The target is an anti-sigma factor antagonist from Nonomuraea, possibly a single domain of the full protein.

Target sequence: MHAPFAITSEYFGDTAVISLIGELDTTRCPQLDEALGASLSGGRIHLVVDTAELTFCDSMGLRTFLDYVERARQAGGWLRMAGVRGVLRRLLDVTGVSAVVPIDPDVPTALRARLPGGDALGL

The site is mostly helical and centers on two stretches, Phe56 to Glu70 and Val87 to Val100, which mix nonpolar and charged side chains. The binder is a nanobody, and numbering runs sequentially along each chain rather than following an antibody scheme.

Starting nanobody: EVQLVESGGGLVQAGGSLRLSCAASGSISSDHFMGWYRQAPGKQRVVVASIDTNGNTVYSNSVKGRFTISRDNAKNTVYLQMNSLKPEDTAVYYCWLLDEYDTLYWGQGTQVTVSS

Modelled complex:
Amino acid sequence: MHAPFAITSEYFGDTAVISLIGELDTTRCPQLDEALGASLSGGRIHLVVDTAELTFCDSMGLRTFLDYVERARQAGGWLRMAGVRGVLRRLLDVTGVSAVVPIDPDVPTALRARLPGGDALGL
Amino acid sequence: EVQLVESGGGLVQAGGSLRLSCAASGSISSDHFMGWYRQAPGKQRVVVASIDTNGNTVYSNSVKGRFTISRDNAKNTVYLQMNSLKPEDTAVYYCWLLDEYDTLYWGQGTQVTVSS
């Protein structure tokens, strides 16, 4: 299966915006892991994952997001999602992640948001 | 196919504790989520907690700090340790599994009743 998938990264101080375009499945999860991992190791402890142009996501993609919600929290930062729709929204709802991970309508909103004092995930 | 068997429900006084177990068997994908939903009388089924095969956990705000989900990977079993129970925790608790093919499986449910 060879669906198109692209990641772009933009950096704003200690914040990274990781934009996902296309279909995120098991074969593409290593690319996502590399992009999110590079952002954290480069000092970007605030991660905004822009999913507005993501047309498919499976449960393996969701697990990758959760791994990085926890890793960002451990680094003293956070992960937020922007533009969540379709199948990804269903997966977030079923697993309960949508109740604890901040979801914003768009990237500008996510960049302006600050979480008051608590974990984004319920550890 | 996947089969889920819950156990550990029962009657307990407010402030008490219970531990639920859910054993998964059958053709279980190597990567999956497992977790618990609950349904109180007359209410919709709502998420309680989930855990993935890497050990990442999610809790609803109503149970965070009181409930702990854990798993035994060798037995494909998840546990829900429920402490500081309140009457509003009274519900049927359903185990679920979401496999890597996005198929959702449900258990039969186990009753938890918390008396005041």

Every structure and binding outcome here comes from prediction, and nothing has been measured. Each round makes replacements in the incumbent, the best design so far.

Problem: What does Phe33→Gly/Thr57→Leu do to the starting nanobody?

Solution: Predicted binding is reduced. CDR1 loses an aromatic ring and CDR2 gains a nonpolar side chain, but neither design docks convincingly, so contacts cannot explain the difference.

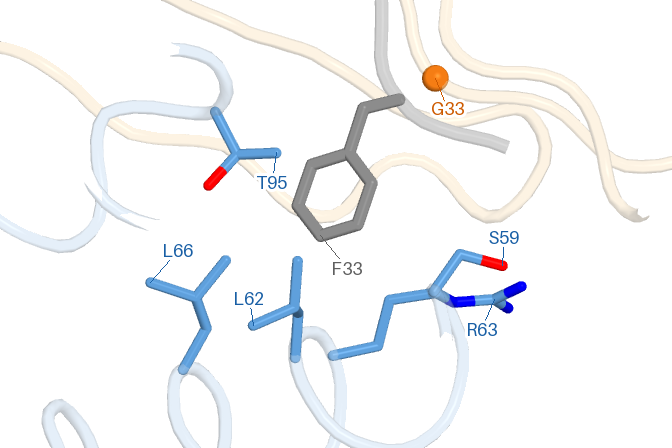
Phe33→Gly is shown with the old side chain in gray, the new residue in orange, and target Ser59, Leu62, Arg63, Leu66 and Thr95 in blue. In every panel, a dashed line is a polar contact in that particular model; the text follows the consensus of the predictions, so the two can differ.

Problem: How does Phe33→Met/Tyr59→Met fare?

Solution: The pair is computed to be unfavorable. Flexible chains replace rings in CDR1 and CDR2, and the nanobody's placement remains too uncertain to interpret.

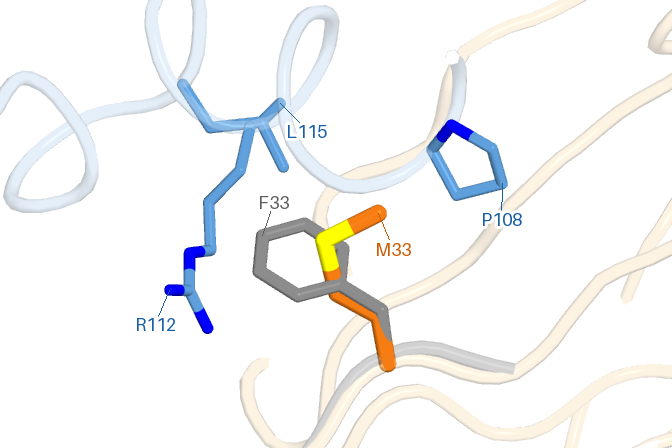
Phe33→Met appears with target Pro108, Arg112 and Leu115, the old binder overlaid on the new pose.

Problem: What about Asp52→Glu/Leu98→Met?

Solution: Predicted binding is weaker. These replacements preserve a negative charge in CDR2 and a nonpolar side chain in CDR3, and there is no reliable pose to suggest why they cost anything.

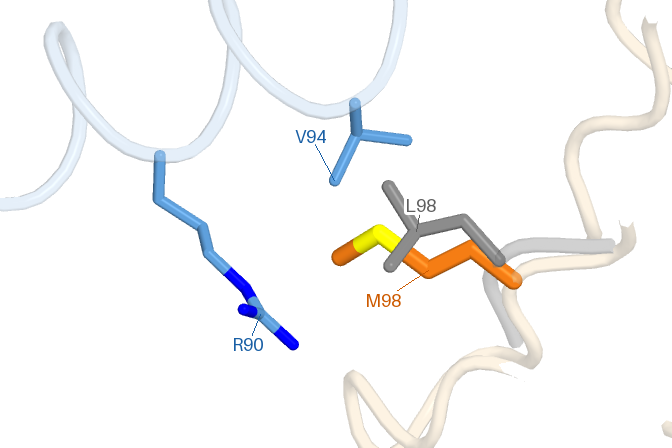
Leu98→Met appears with target Arg90 and Val94, the old binder overlaid on the new pose.

Problem: What follows from Phe33→Asp/Thr57→His?

Solution: This is predicted to impair binding. An acid enters CDR1 and an imidazole enters CDR2, again without a trustworthy interface to inspect.

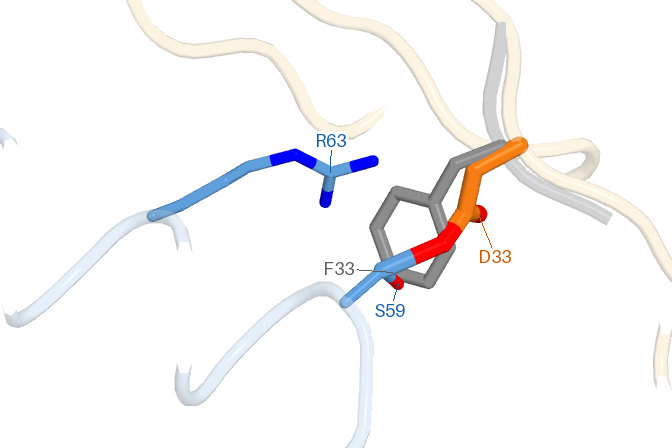
Phe33→Asp appears with target Ser59 and Arg63, the old binder overlaid on the new pose.

Problem: What does Phe33→Tyr do alone?

Solution: It is computed to be unfavorable. Only a hydroxyl is added to the CDR1 ring, and the uncertain docking offers no explanation. The starting design remains the incumbent.

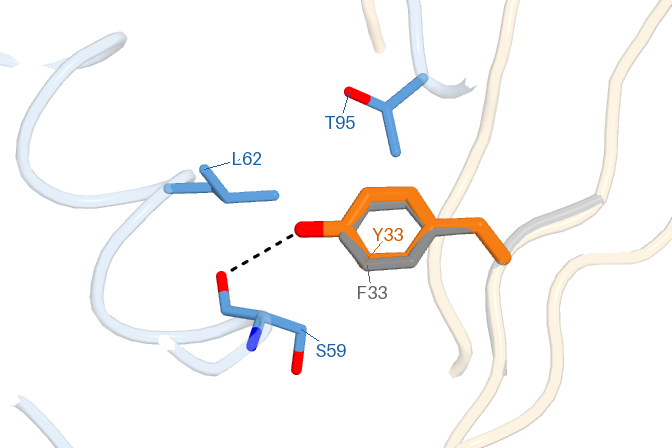
Phe33→Tyr appears with target Ser59, Leu62 and Thr95, the old binder overlaid on the new pose.

Problem: How does Asp102→Asn, in CDR3, compare?

Solution: Predicted binding is greatly improved, and this becomes the incumbent. The nanobody now adopts a well-defined pose, with Asn102 hydrogen-bonding to the backbone of target Cys57 and resting against target Leu91. An amide can donate a hydrogen bond where a carboxylate cannot, and dropping the charge may also ease repulsion from target Asp58.

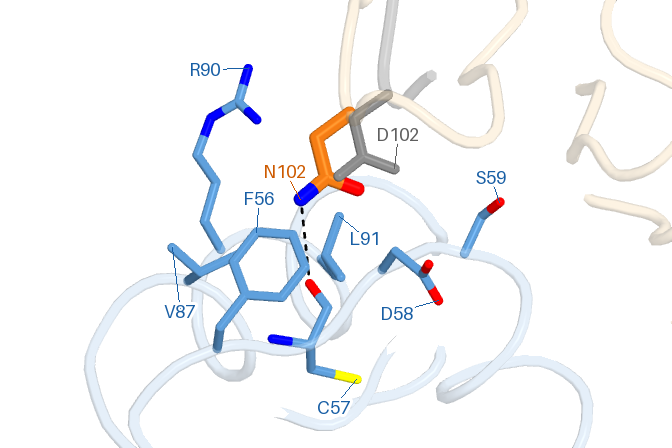
Asp102→Asn is shown among target residues including Cys57, Asp58 and Leu91.

Problem: What happens with His32→Thr/Val58→Leu?

Solution: Predicted binding is much weaker, and the pose becomes uncertain. In the incumbent, CDR1's His32 only grazes target Ser59, while CDR2's Val58 nestles against target Gly96, Val97 and Val100. Leucine may fit that patch poorly, though either replacement could be responsible.

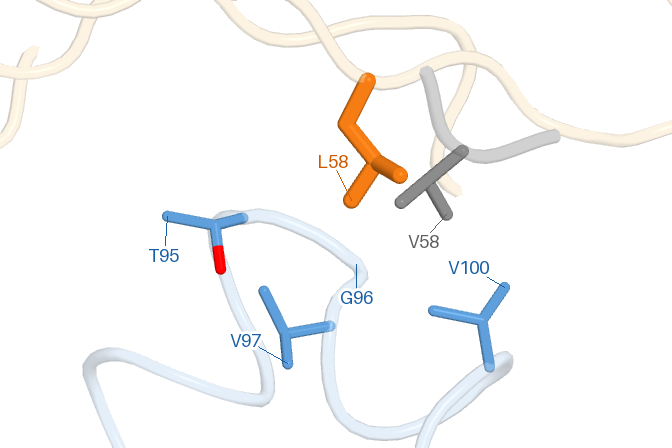
Val58→Leu is shown with target Thr95, Gly96, Val97 and Val100.

Problem: What does Val58→Thr do by itself?

Solution: It is computed to be strongly unfavorable, leaving no dependable pose. Threonine has nearly valine's shape but trades a methyl for a hydroxyl. The patch around target Val97 and Val100 probably needs a nonpolar partner.

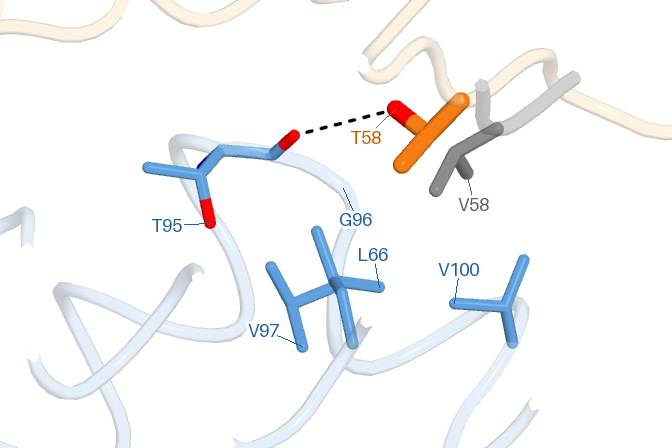
Val58→Thr is shown with target Leu66, Thr95, Gly96, Val97 and Val100.

Problem: How does the incumbent respond to Phe33→Ile?

Solution: Predicted binding is sharply reduced, and the docking is no longer reliable. The binder's Phe33 spans both stretches of the site, touching target Ser59, Leu62, Arg63, Leu66 and Thr95. Isoleucine is also hydrophobic, so the ring's reach and flat shape likely matter.

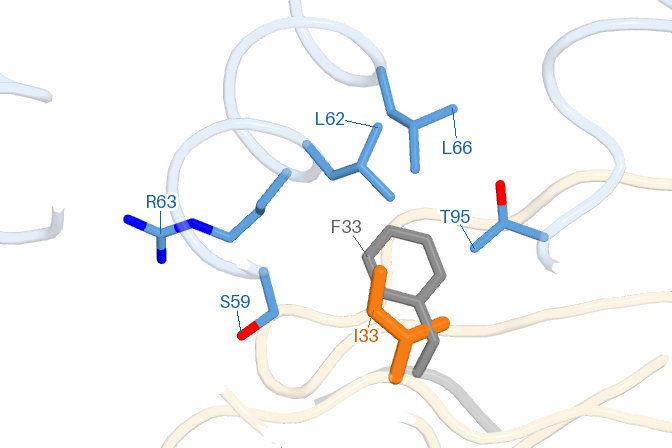
Phe33→Ile is shown with target Ser59, Leu62, Arg63, Leu66 and Thr95.

Problem: What comes of Phe33→His/Asn56→Ile?

Solution: The pair is predicted to impair binding. His33 still meets target Ser59, Leu62 and Thr95 but loses Arg63 and Leu66. In CDR2, Ile56 keeps contact with target Leu66 and adds Arg63, but gives up asparagine's hydrogen bond to target Asp67.

Elsewhere, binder Asp31 loses its bond to the target's Met60 backbone, and binder Asp52 no longer sits by target Arg63 and Asp67. The lost packing and hydrogen bonds may both contribute.

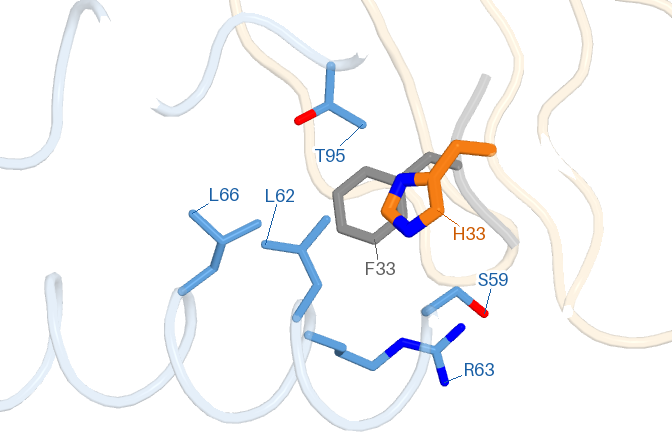
Phe33→His is shown with target Ser59, Leu62, Arg63, Leu66 and Thr95.

Problem: What is the effect of Asn54→Arg in CDR2?

Solution: Predicted binding is essentially unchanged, so the incumbent stays. Both side chains lie against target Arg63, and arginine turns a hydrogen bond with target Asp67 into a salt bridge. That gain may be offset by repulsion from Arg63 and by binder Asp31 losing its bond to the target's Met60 backbone.

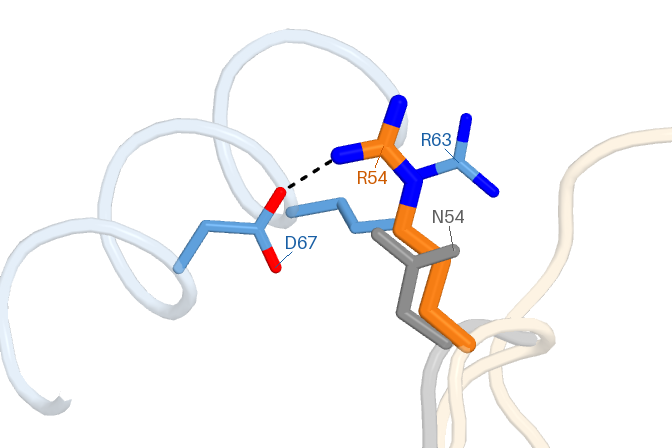
Asn54→Arg is shown with target Arg63 and Asp67.

Problem: Where does Ile28→Val/Asp52→Phe lead?

Solution: Predicted binding is weaker. Position 28 in CDR1 makes no lasting target contact either way. Phe52 keeps touching target Arg63 and removes a negative charge near target Asp67, while binder Val58 gains contact with target Leu66.

However, binder Asp31 loses its salt bridge to Arg63 and its bond to the target's Met60 backbone, and binder Phe33 also parts from Arg63. The bulky new ring may disturb its neighbors, though it is not tested alone.

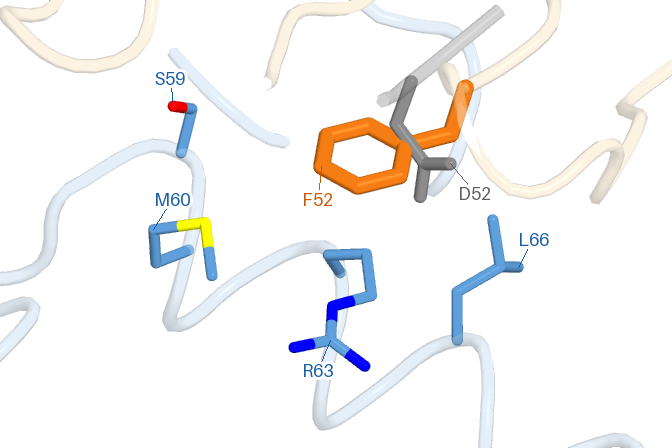
Asp52→Phe is shown with target Ser59, Met60, Arg63 and Leu66.

Problem: How does Ser50→Thr/Glu100→Thr fare?

Solution: It is computed to be strongly favorable, and both replacements are carried forward. In CDR2, Thr50 retains serine's hydrogen bond to the backbone of target Thr95 and adds packing against that residue, although binder Val58 loses touch with target Gly96. In CDR3, position 100 only brushes target Asp58 and Ser59, before and after. The extra methyl at 50, the removal of an acid near Asp58, or both could explain the gain.

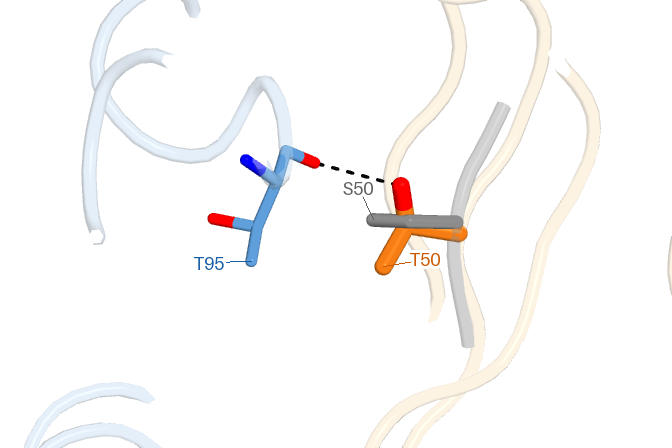
Ser50→Thr is shown with target Thr95.

Problem: What does Asp31→Glu/Thr50→Asp do?

Solution: Predicted binding is far weaker, with no credible pose. The incumbent's Asp31 hydrogen-bonds to target Ser59 and the Met60 backbone, leans on Met60, and forms a salt bridge with Arg63. Glutamate may be too long for that arrangement, or Asp50 may place an unwelcome charge against the target's Thr95 backbone.

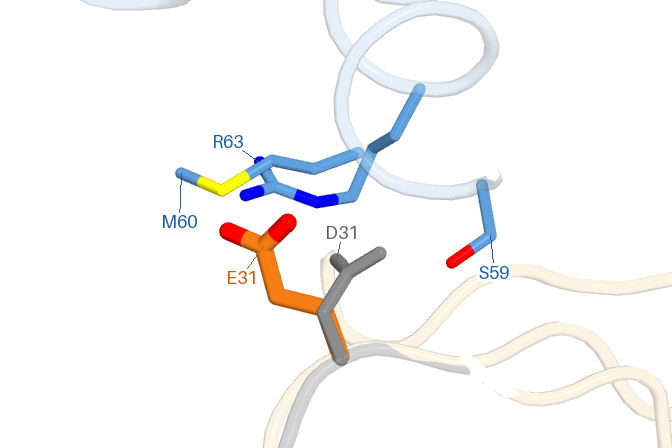
Asp31→Glu appears with target Ser59, Met60 and Arg63, the variant overlaid on the earlier design's pose.

Problem: What about Asp31→Asn/His32→Asn in CDR1?

Solution: Predicted binding is stronger, making this the incumbent. Asn31 gives up the salt bridge and the Met60 backbone bond, but hydrogen-bonds to target Arg63 and to both the side chain and backbone of target Ser59, while packing against Met60 and Arg63. Asn32 has no persistent contact, where histidine skimmed Ser59.

Binder Thr53 also gains a hydrogen bond to Arg63, the backbone of binder Asp99 gains one to Ser59, and binder Val58 regains target Gly96. This richer network plausibly explains the result, with the credit belonging to the pair.

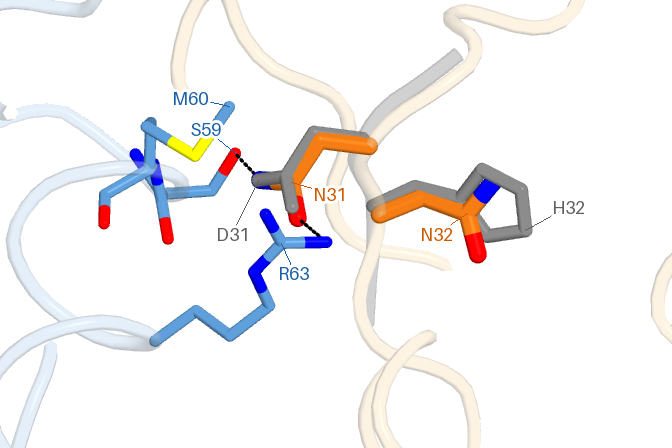
Asp31→Asn/His32→Asn is shown with target Ser59, Met60 and Arg63.

Problem: What happens with Thr100→Gly in CDR3?

Solution: Predicted binding is about the same, and threonine stays. In this incumbent, Thr100 hydrogen-bonds to target Thr26, whereas glycine makes only glancing contact with target Asp58 and Ser59. That bond apparently contributes little.

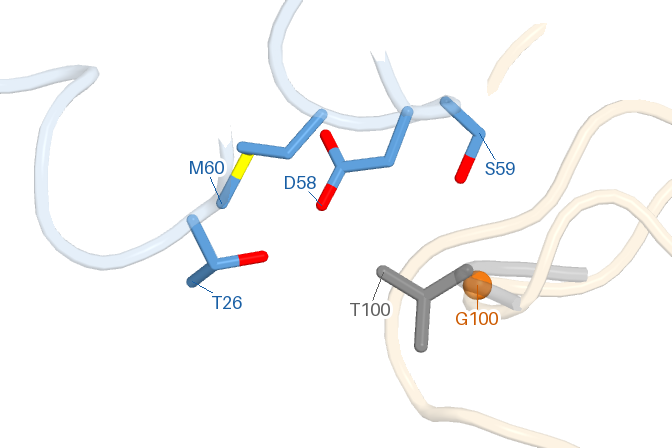
Thr100→Gly is shown with target Thr26, Asp58, Ser59 and Met60.

The best design overall carries Asp31→Asn/His32→Asn/Ser50→Thr/Glu100→Thr/Asp102→Asn. Its predicted binding is far stronger than the starting nanobody's, and its interface is modelled with confidence.

Final nanobody: EVQLVESGGGLVQAGGSLRLSCAASGSISSNNFMGWYRQAPGKQRVVVATIDTNGNTVYSNSVKGRFTISRDNAKNTVYLQMNSLKPEDTAVYYCWLLDTYNTLYWGQGTQVTVSS

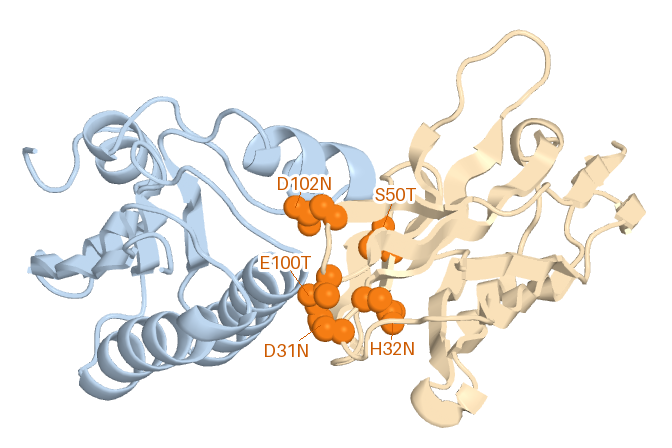
The whole final complex shows the target in pale blue and the binder in pale orange, with side chains that differ from the start as orange spheres.

So what does this target want? The predictions favor neutral hydrogen-bonding side chains around its Cys57 to Arg63 stretch. The clearest case is binder Asn102, with Asn31 favored alongside Asn32. Binder position 100 accepts threonine or glycine.

For packing, they favor binder Phe33 between target Leu62, Leu66 and Thr95, a nonpolar Val58 against target Val97 and Val100, and a small hydroxyl-bearing Thr50 at target Thr95. Binder residues 52 to 54 and 56 supply polar partners around target Arg63 and Asp67. The binder's Tyr37, Val47, Trp96, Leu98 and Leu104 complete the modelled interface along target Leu91 to Gly96, though none is tested alone.

The predictions argue against isoleucine or tyrosine at binder position 33, threonine at 58 and aspartate at 102. Less certainly, because they come in pairs, Glu31, Asp50, Phe52, Ile56 and Leu58 also look best avoided in the binder. A new salt bridge from position 54 to target Asp67 brings no predicted gain, possibly because target Arg63 sits so close.